Designing a minibinder against clostridial HPr

Our target was HPr from Clostridia, the small phosphocarrier protein of the bacterial sugar phosphotransferase system. The site was a mostly helical surface, rich in alanine, valine and methionine, with a few charged and polar side chains among them.

The target had this sequence: MIERSFILKDEMGLHARPAAMLMVRMLHVSSSVEIICGDRRADGKDVMSIMAMNTVAGDEVTFRIDGPDEDAAMKEVESVLAADA

We started from this 94-residue minibinder: PSPRERELRRIEARFQERIRRGMLRHVTPIVYLYPTAEVIEITIEFGEQFTRFTMTVERLRREGRLTRRILLALIRRMERLFRRLVRRLRRAIQ

On the binder's first helix, R20 formed a salt bridge with target D46, M23 lay against target M48, and T28, V31 and Y32 gathered around target L27. On its second helix, E41 paired with target R17, while I40, I44 and F50 made nonpolar contacts. A script chose the mutations, applying each set to the best design so far, which I'll call the baseline. All structures and outcomes here were computed predictions, not laboratory measurements.

1. The first mutant, Q16->W/T43->I/M55->L, came out ahead in the prediction and became the baseline. On the first helix, Q16 had made no lasting contact, whereas the large tryptophan ring reached target M48, S49 and A52. On the second, I43 only grazed target A20 and V47, and position 55 stayed out of contact. Added nonpolar coverage may have helped, but no single mutation could take the credit.

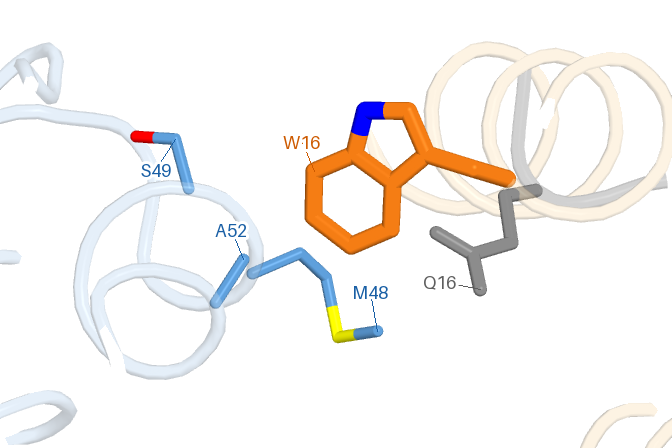
Binder Q16->W is shown with the old side chain in gray, the new one in orange, and target M48, S49 and A52 in blue. In every panel, a dashed line is a polar contact in that particular model; the text follows the consensus of the predictions, so the two can differ.

2. Next came R20->K/T28->Y/E41->R, which was predicted to bind worse and was dropped. Lysine kept the charge at position 20 but lost the salt bridge to target D46, and reversing the charge at position 41 ended the pairing with target R17. Y28 left target L27 for M23, D46 and V47, hydrogen bonding to D46 and the V47 backbone. Those gains perhaps could not offset the lost salt bridges.

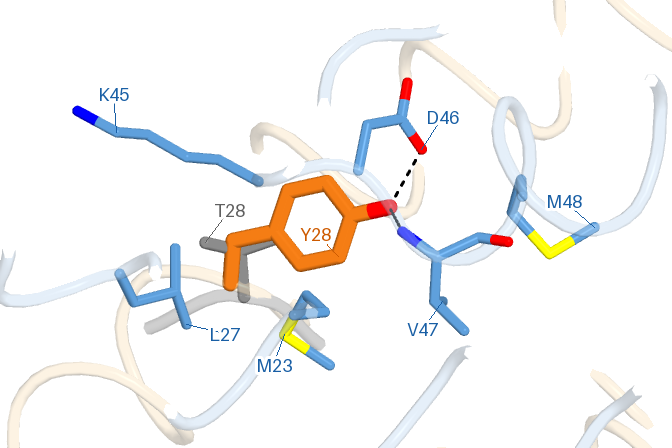
Binder T28->Y is shown with target M23, L27, K45, D46, V47 and M48.

3. With F50->Y alone, the modelled interaction got much stronger, and the mutant became the baseline. Both rings, at this position on the second helix, rested against target M48, and binder F46 lost its contact with that methionine. Tyrosine adds a hydroxyl that can hydrogen bond or face water, but no new bond to the target appeared. The contacts did not explain so large a gain.

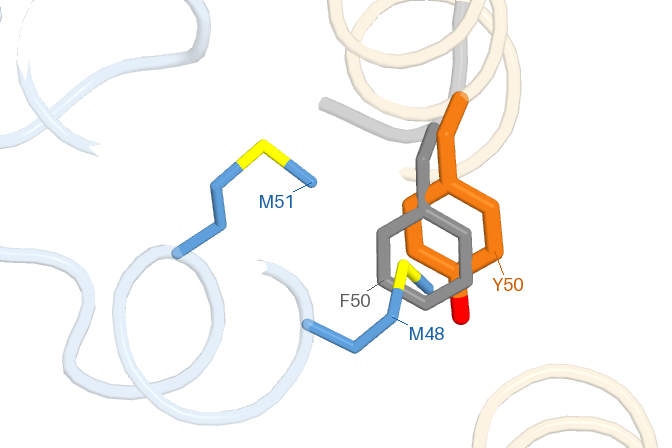
Binder F50->Y is shown beside target M48 and M51.

4. I19->F/P35->S/Y50->F was a far poorer predicted binder, so the baseline stood. Position 19 still met target M48, and loop position 35 still only brushed target V24 and H28. F50 touched target M48 and M51, while binder W16 lost M48, among other shifts. Undoing the tyrosine probably accounted for much of the fall, although the other mutations may have contributed.

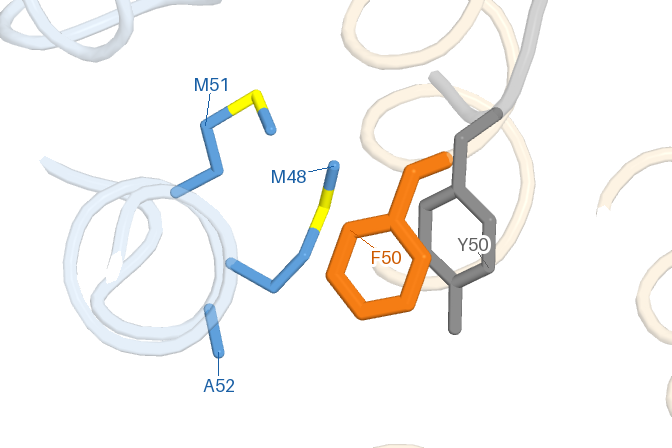
Binder Y50->F appears with target M48, M51 and A52.

5. R69->E left predicted binding about the same and was not kept. This position sat on the third helix, and neither side chain made lasting contact with the target, which probably explained why even a charge reversal mattered so little.

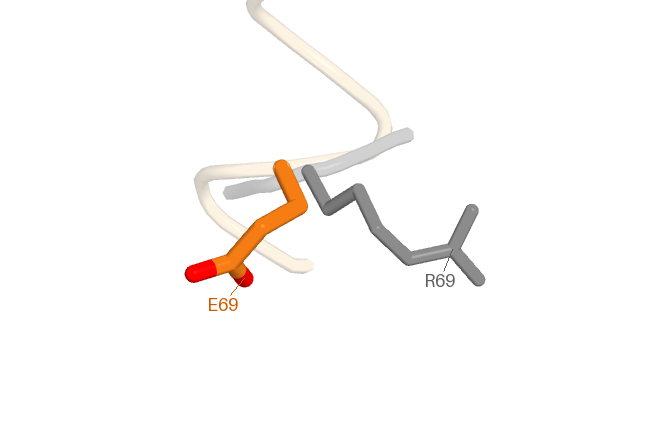
Binder R69->E is shown with no target residue near enough to draw.

6. G47->L was predicted to improve binding and was carried forward. Glycine, on the second helix, had scarcely reached target A16 and M51. Leucine settled against both and against target V47, plausibly filling a nonpolar space that glycine had left open. Elsewhere, binder L24 gained contact with target D46, and binder I43 lost target M23.

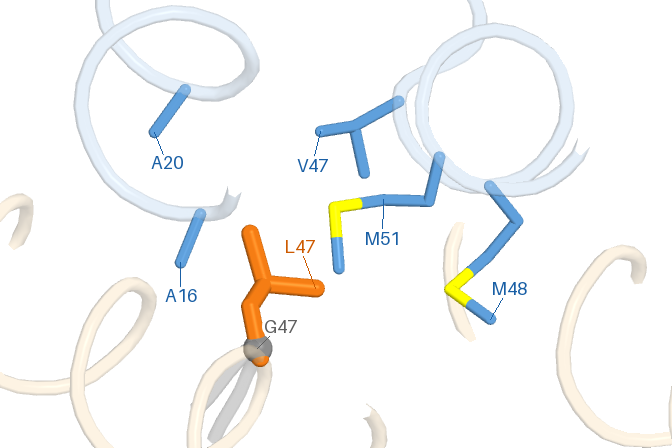
Binder G47->L is shown among target A16, A20, V47, M48 and M51.

7. The mutant W16->Q/I19->F/L47->M came out far behind in the prediction and was set aside. Glutamine gave up the tryptophan's contacts with target M48 and A52, while F19 stayed on M48. Binder M47 kept the leucine's partners and added target M48, and binder I44 lost target A20. The mutations' effects could not be separated, so the missing tryptophan was only one possible cause.

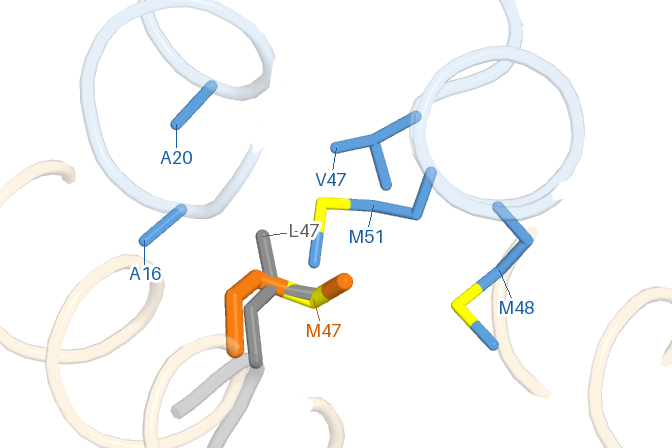
Binder L47->M is drawn with target A16, A20, V47, M48 and M51.

8. With I19->M/V31->R/Y32->I, the modelled interaction got much weaker, and the baseline was unchanged. M19 still lay on target M48. V31 had covered target M23, V24 and L27, but arginine kept only M23. I32 lost the tyrosine's contact and backbone hydrogen bond with target H28 and merely skimmed target L27, which binder T28 also released. Placing a charge on a nonpolar patch while removing the neighboring ring probably loosened this end of the first helix.

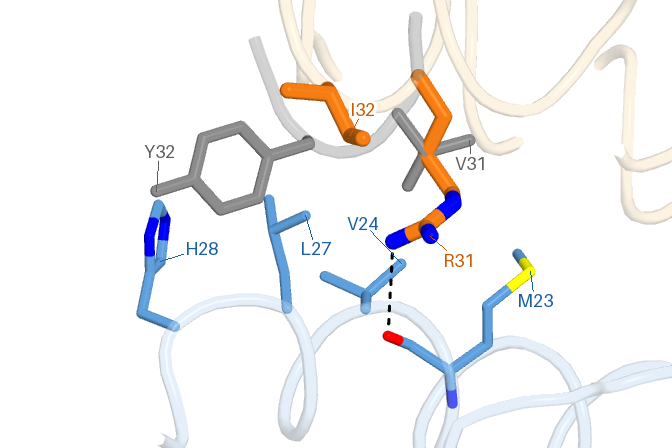
Binder V31->R/Y32->I is shown with target M23, V24, L27 and H28.

9. Tried alone, I19->M made little difference to predicted binding and was not adopted. Methionine, nonpolar like isoleucine, preserved the contact with target M48. That pointed to the mutations at positions 31 and 32 as the likelier cause of the previous mutant's decline.

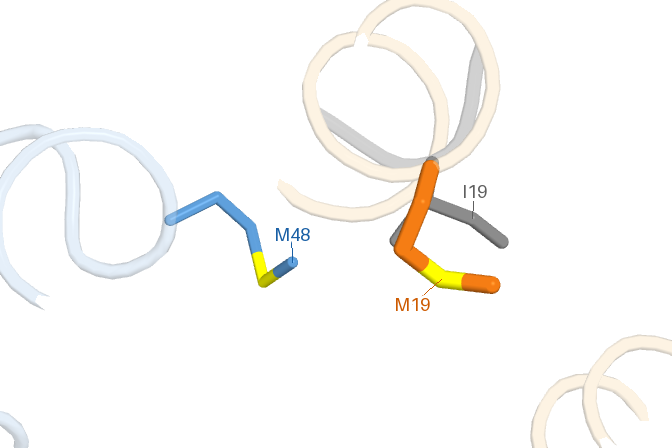
Binder I19->M appears next to target M48.

10. R20->L was predicted to impair binding, so arginine stayed. It had lain along target D46 and M48 while forming its salt bridge with D46. The shorter, uncharged leucine hardly reached either, and binder L24 also lost D46. This suggested that the position needed arginine's reach, its charge, or both.

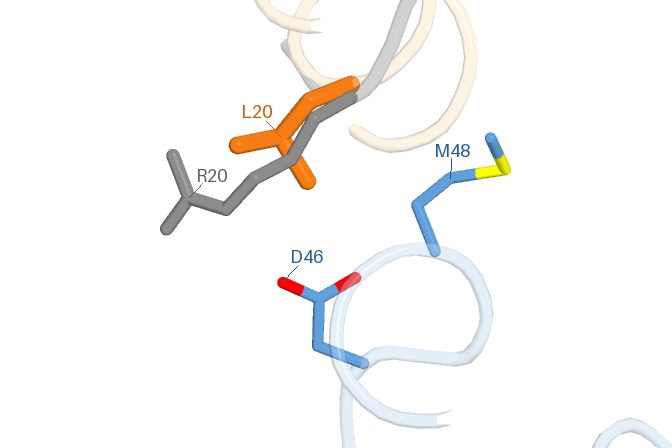
Binder R20->L is shown with target D46 and M48.

11. E48->Q came out about level in the prediction, and the baseline held. On the binder's second helix, glutamate and glutamine alike had only a glancing contact with target A16, so removing the charge broke no salt bridge to the target.

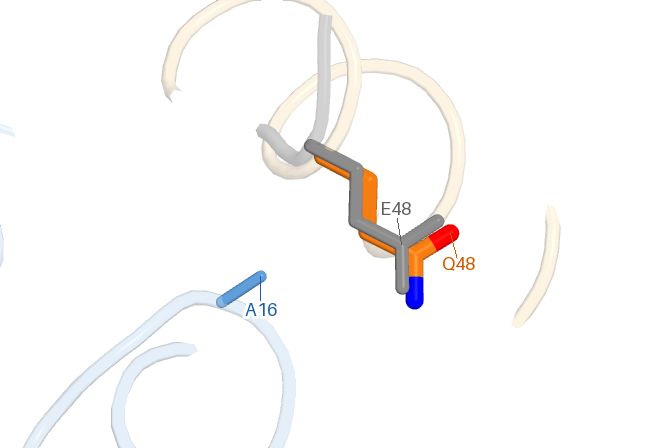
Binder E48->Q is drawn beside target A16.

12. With W16->M, the modelled interaction was essentially unchanged, and tryptophan was retained. Methionine made no lasting contact where the ring had covered target M48 and A52. Those contacts were apparently dispensable here, a reason for caution in attributing the first or seventh mutant's outcome to them.

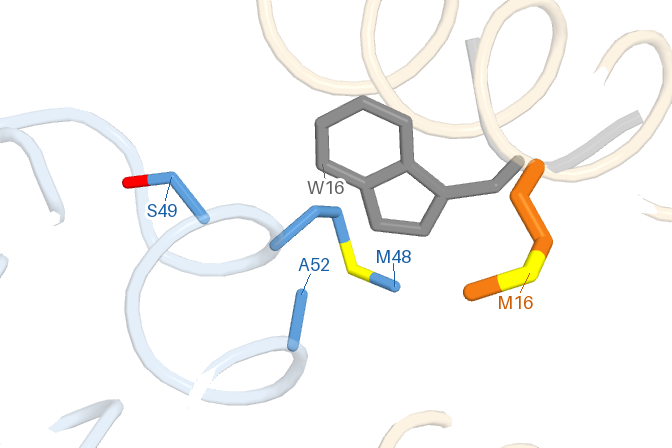
Binder W16->M is shown with target M48, S49 and A52.

13. V31->I was predicted to bind about as well as the baseline and was not kept. Isoleucine, larger by one carbon, held on to target M23 and V24 but not L27. The patch seemed to tolerate a modest size change in a side chain that remained nonpolar.

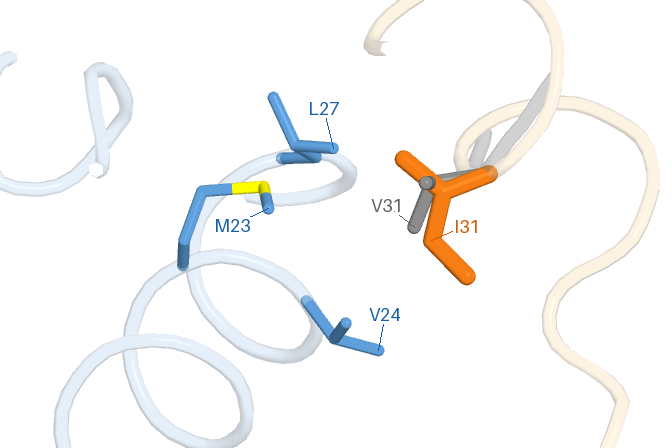
Binder V31->I appears with target M23, V24 and L27.

14. L47->I gave a poorer predicted binder, and leucine remained. Isoleucine met the same target residues, A16, V47 and M51, and added A20, so lost contacts did not explain the result. Its branch lies closer to the backbone, which may have suited the helix or the available space less well.

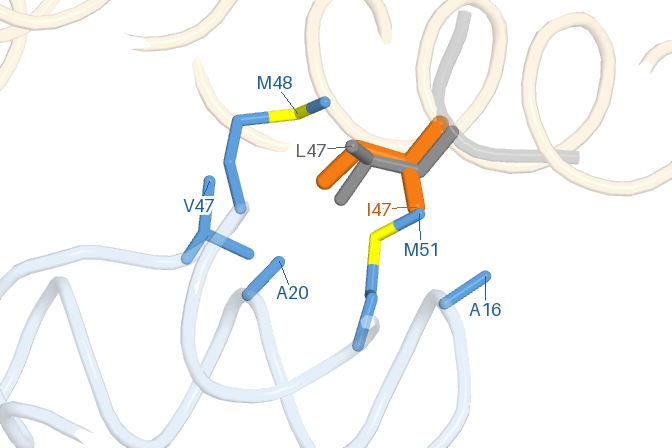
Binder L47->I is shown among target A16, A20, V47, M48 and M51.

15. After I40->L, predicted binding was much as before, and the baseline stayed. This second-helix position shifted its contact from target V24 to target A20, apparently an even trade between small nonpolar partners.

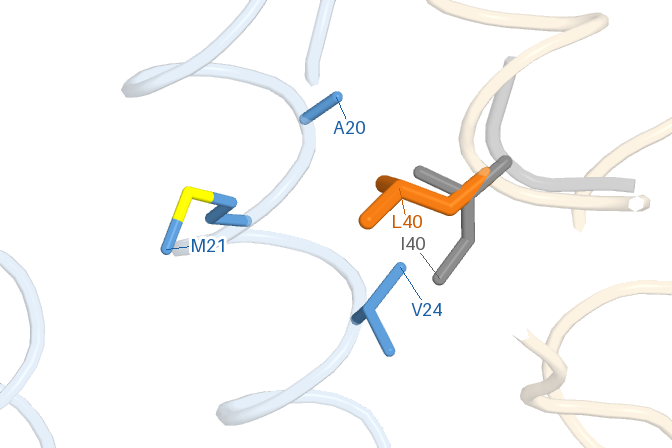
Binder I40->L is drawn with target A20, M21 and V24.

16. R20->T/Y32->D/Y50->S was predicted to bind far worse and was discarded. Threonine lost the salt bridge to target D46. Aspartate hydrogen bonded to target H28 but no longer covered it or L27, and serine only just reached target M48. Binder W16 and L24 also lost contacts, though I44 gained target A16. Shrinking three large interface side chains together probably removed too much, with each one's share unknown.

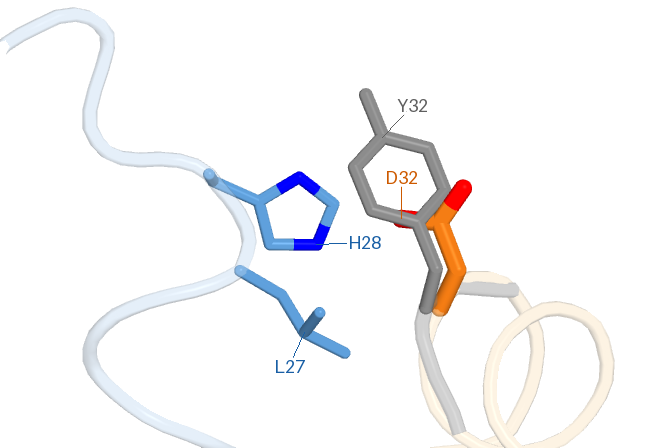
Binder Y32->D is shown beside target L27 and H28.

17. Y32->F had little effect on the modelled interaction and was not carried forward. Phenylalanine still rested on target L27 and H28, and the backbone hydrogen bond to H28, which needed no hydroxyl, survived. The ring therefore seemed to be the useful part of this tyrosine, in contrast to position 50, where the hydroxyl had mattered greatly.

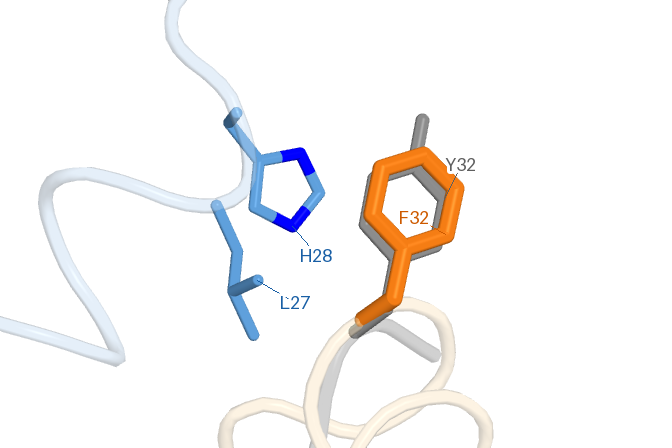
Binder Y32->F appears with target L27 and H28.

18. R20->M came out behind in the prediction, leaving the baseline in place. Methionine was long enough to stay against target M48, but it could not form a salt bridge, and both it and binder L24 were out of contact with target D46. A long nonpolar chain was evidently no substitute for arginine's charged tip.

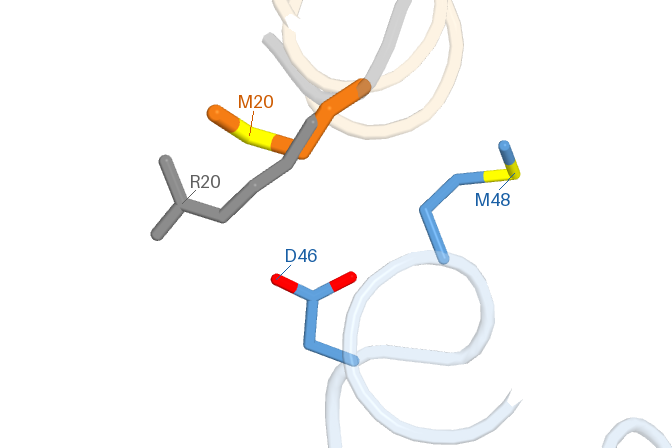
Binder R20->M is drawn with target D46 and M48.

19. E41->Q was neither a better nor a poorer predicted binder, and glutamate stayed. The salt bridge to target R17 became a hydrogen bond, while contact with target A20 passed from binder I44 to L47. A neutral polar partner appeared sufficient for this arginine.

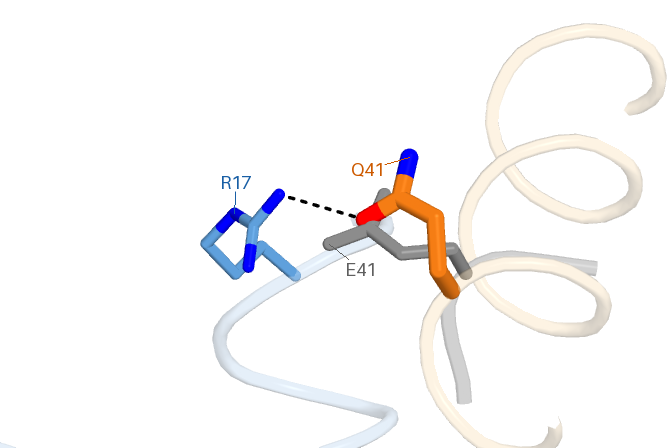
Binder E41->Q is shown next to target R17.

The best design overall was the sixth mutant, which carried Q16->W/T43->I/G47->L/F50->Y/M55->L relative to the start. It was predicted to bind far better than the starting design, and its interface was modelled with confidence.

This was its sequence: PSPRERELRRIEARFWERIRRGMLRHVTPIVYLYPTAEVIEIIIEFLEQYTRFTLTVERLRREGRLTRRILLALIRRMERLFRRLVRRLRRAIQ

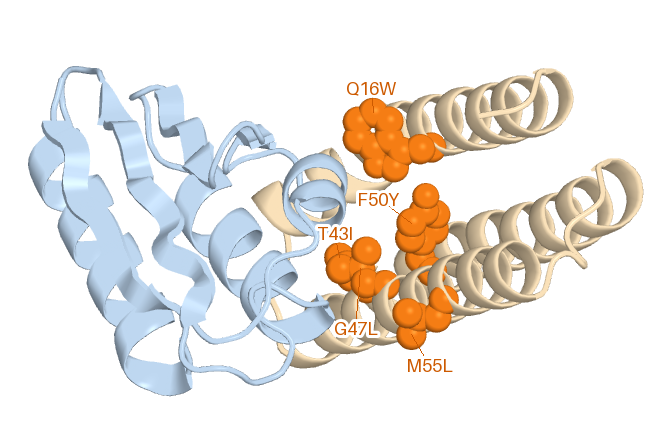
The whole final complex is shown with the target in pale blue, the binder in pale orange, and the side chains that differ from the start as orange spheres.

So what did this target want from a binder? The predictions favored broad nonpolar coverage from two helices, with three binder positions standing out in single mutations. Position 50 favored tyrosine over phenylalanine beside target M48, for reasons the contacts left open. Position 47 favored leucine over glycine or isoleucine against target A16, V47 and M51. Position 20 favored arginine, which lay on target M48 and paired with target D46.

Other binder positions were more forgiving. The target patch of M23, V24, L27 and H28 accepted valine or isoleucine at 31 and tyrosine or phenylalanine at 32. Positions 16, 19 and 40 each tolerated another nonpolar side chain, and 41 could meet target R17 with glutamate or glutamine.

The predictions argued against giving up the salt bridge to target D46, the hydroxyl at binder position 50, or leucine's shape at binder position 47. Less certainly, since the evidence came from combined mutations, they also disfavored a charge at binder position 31 and the loss of the aromatic ring at 32.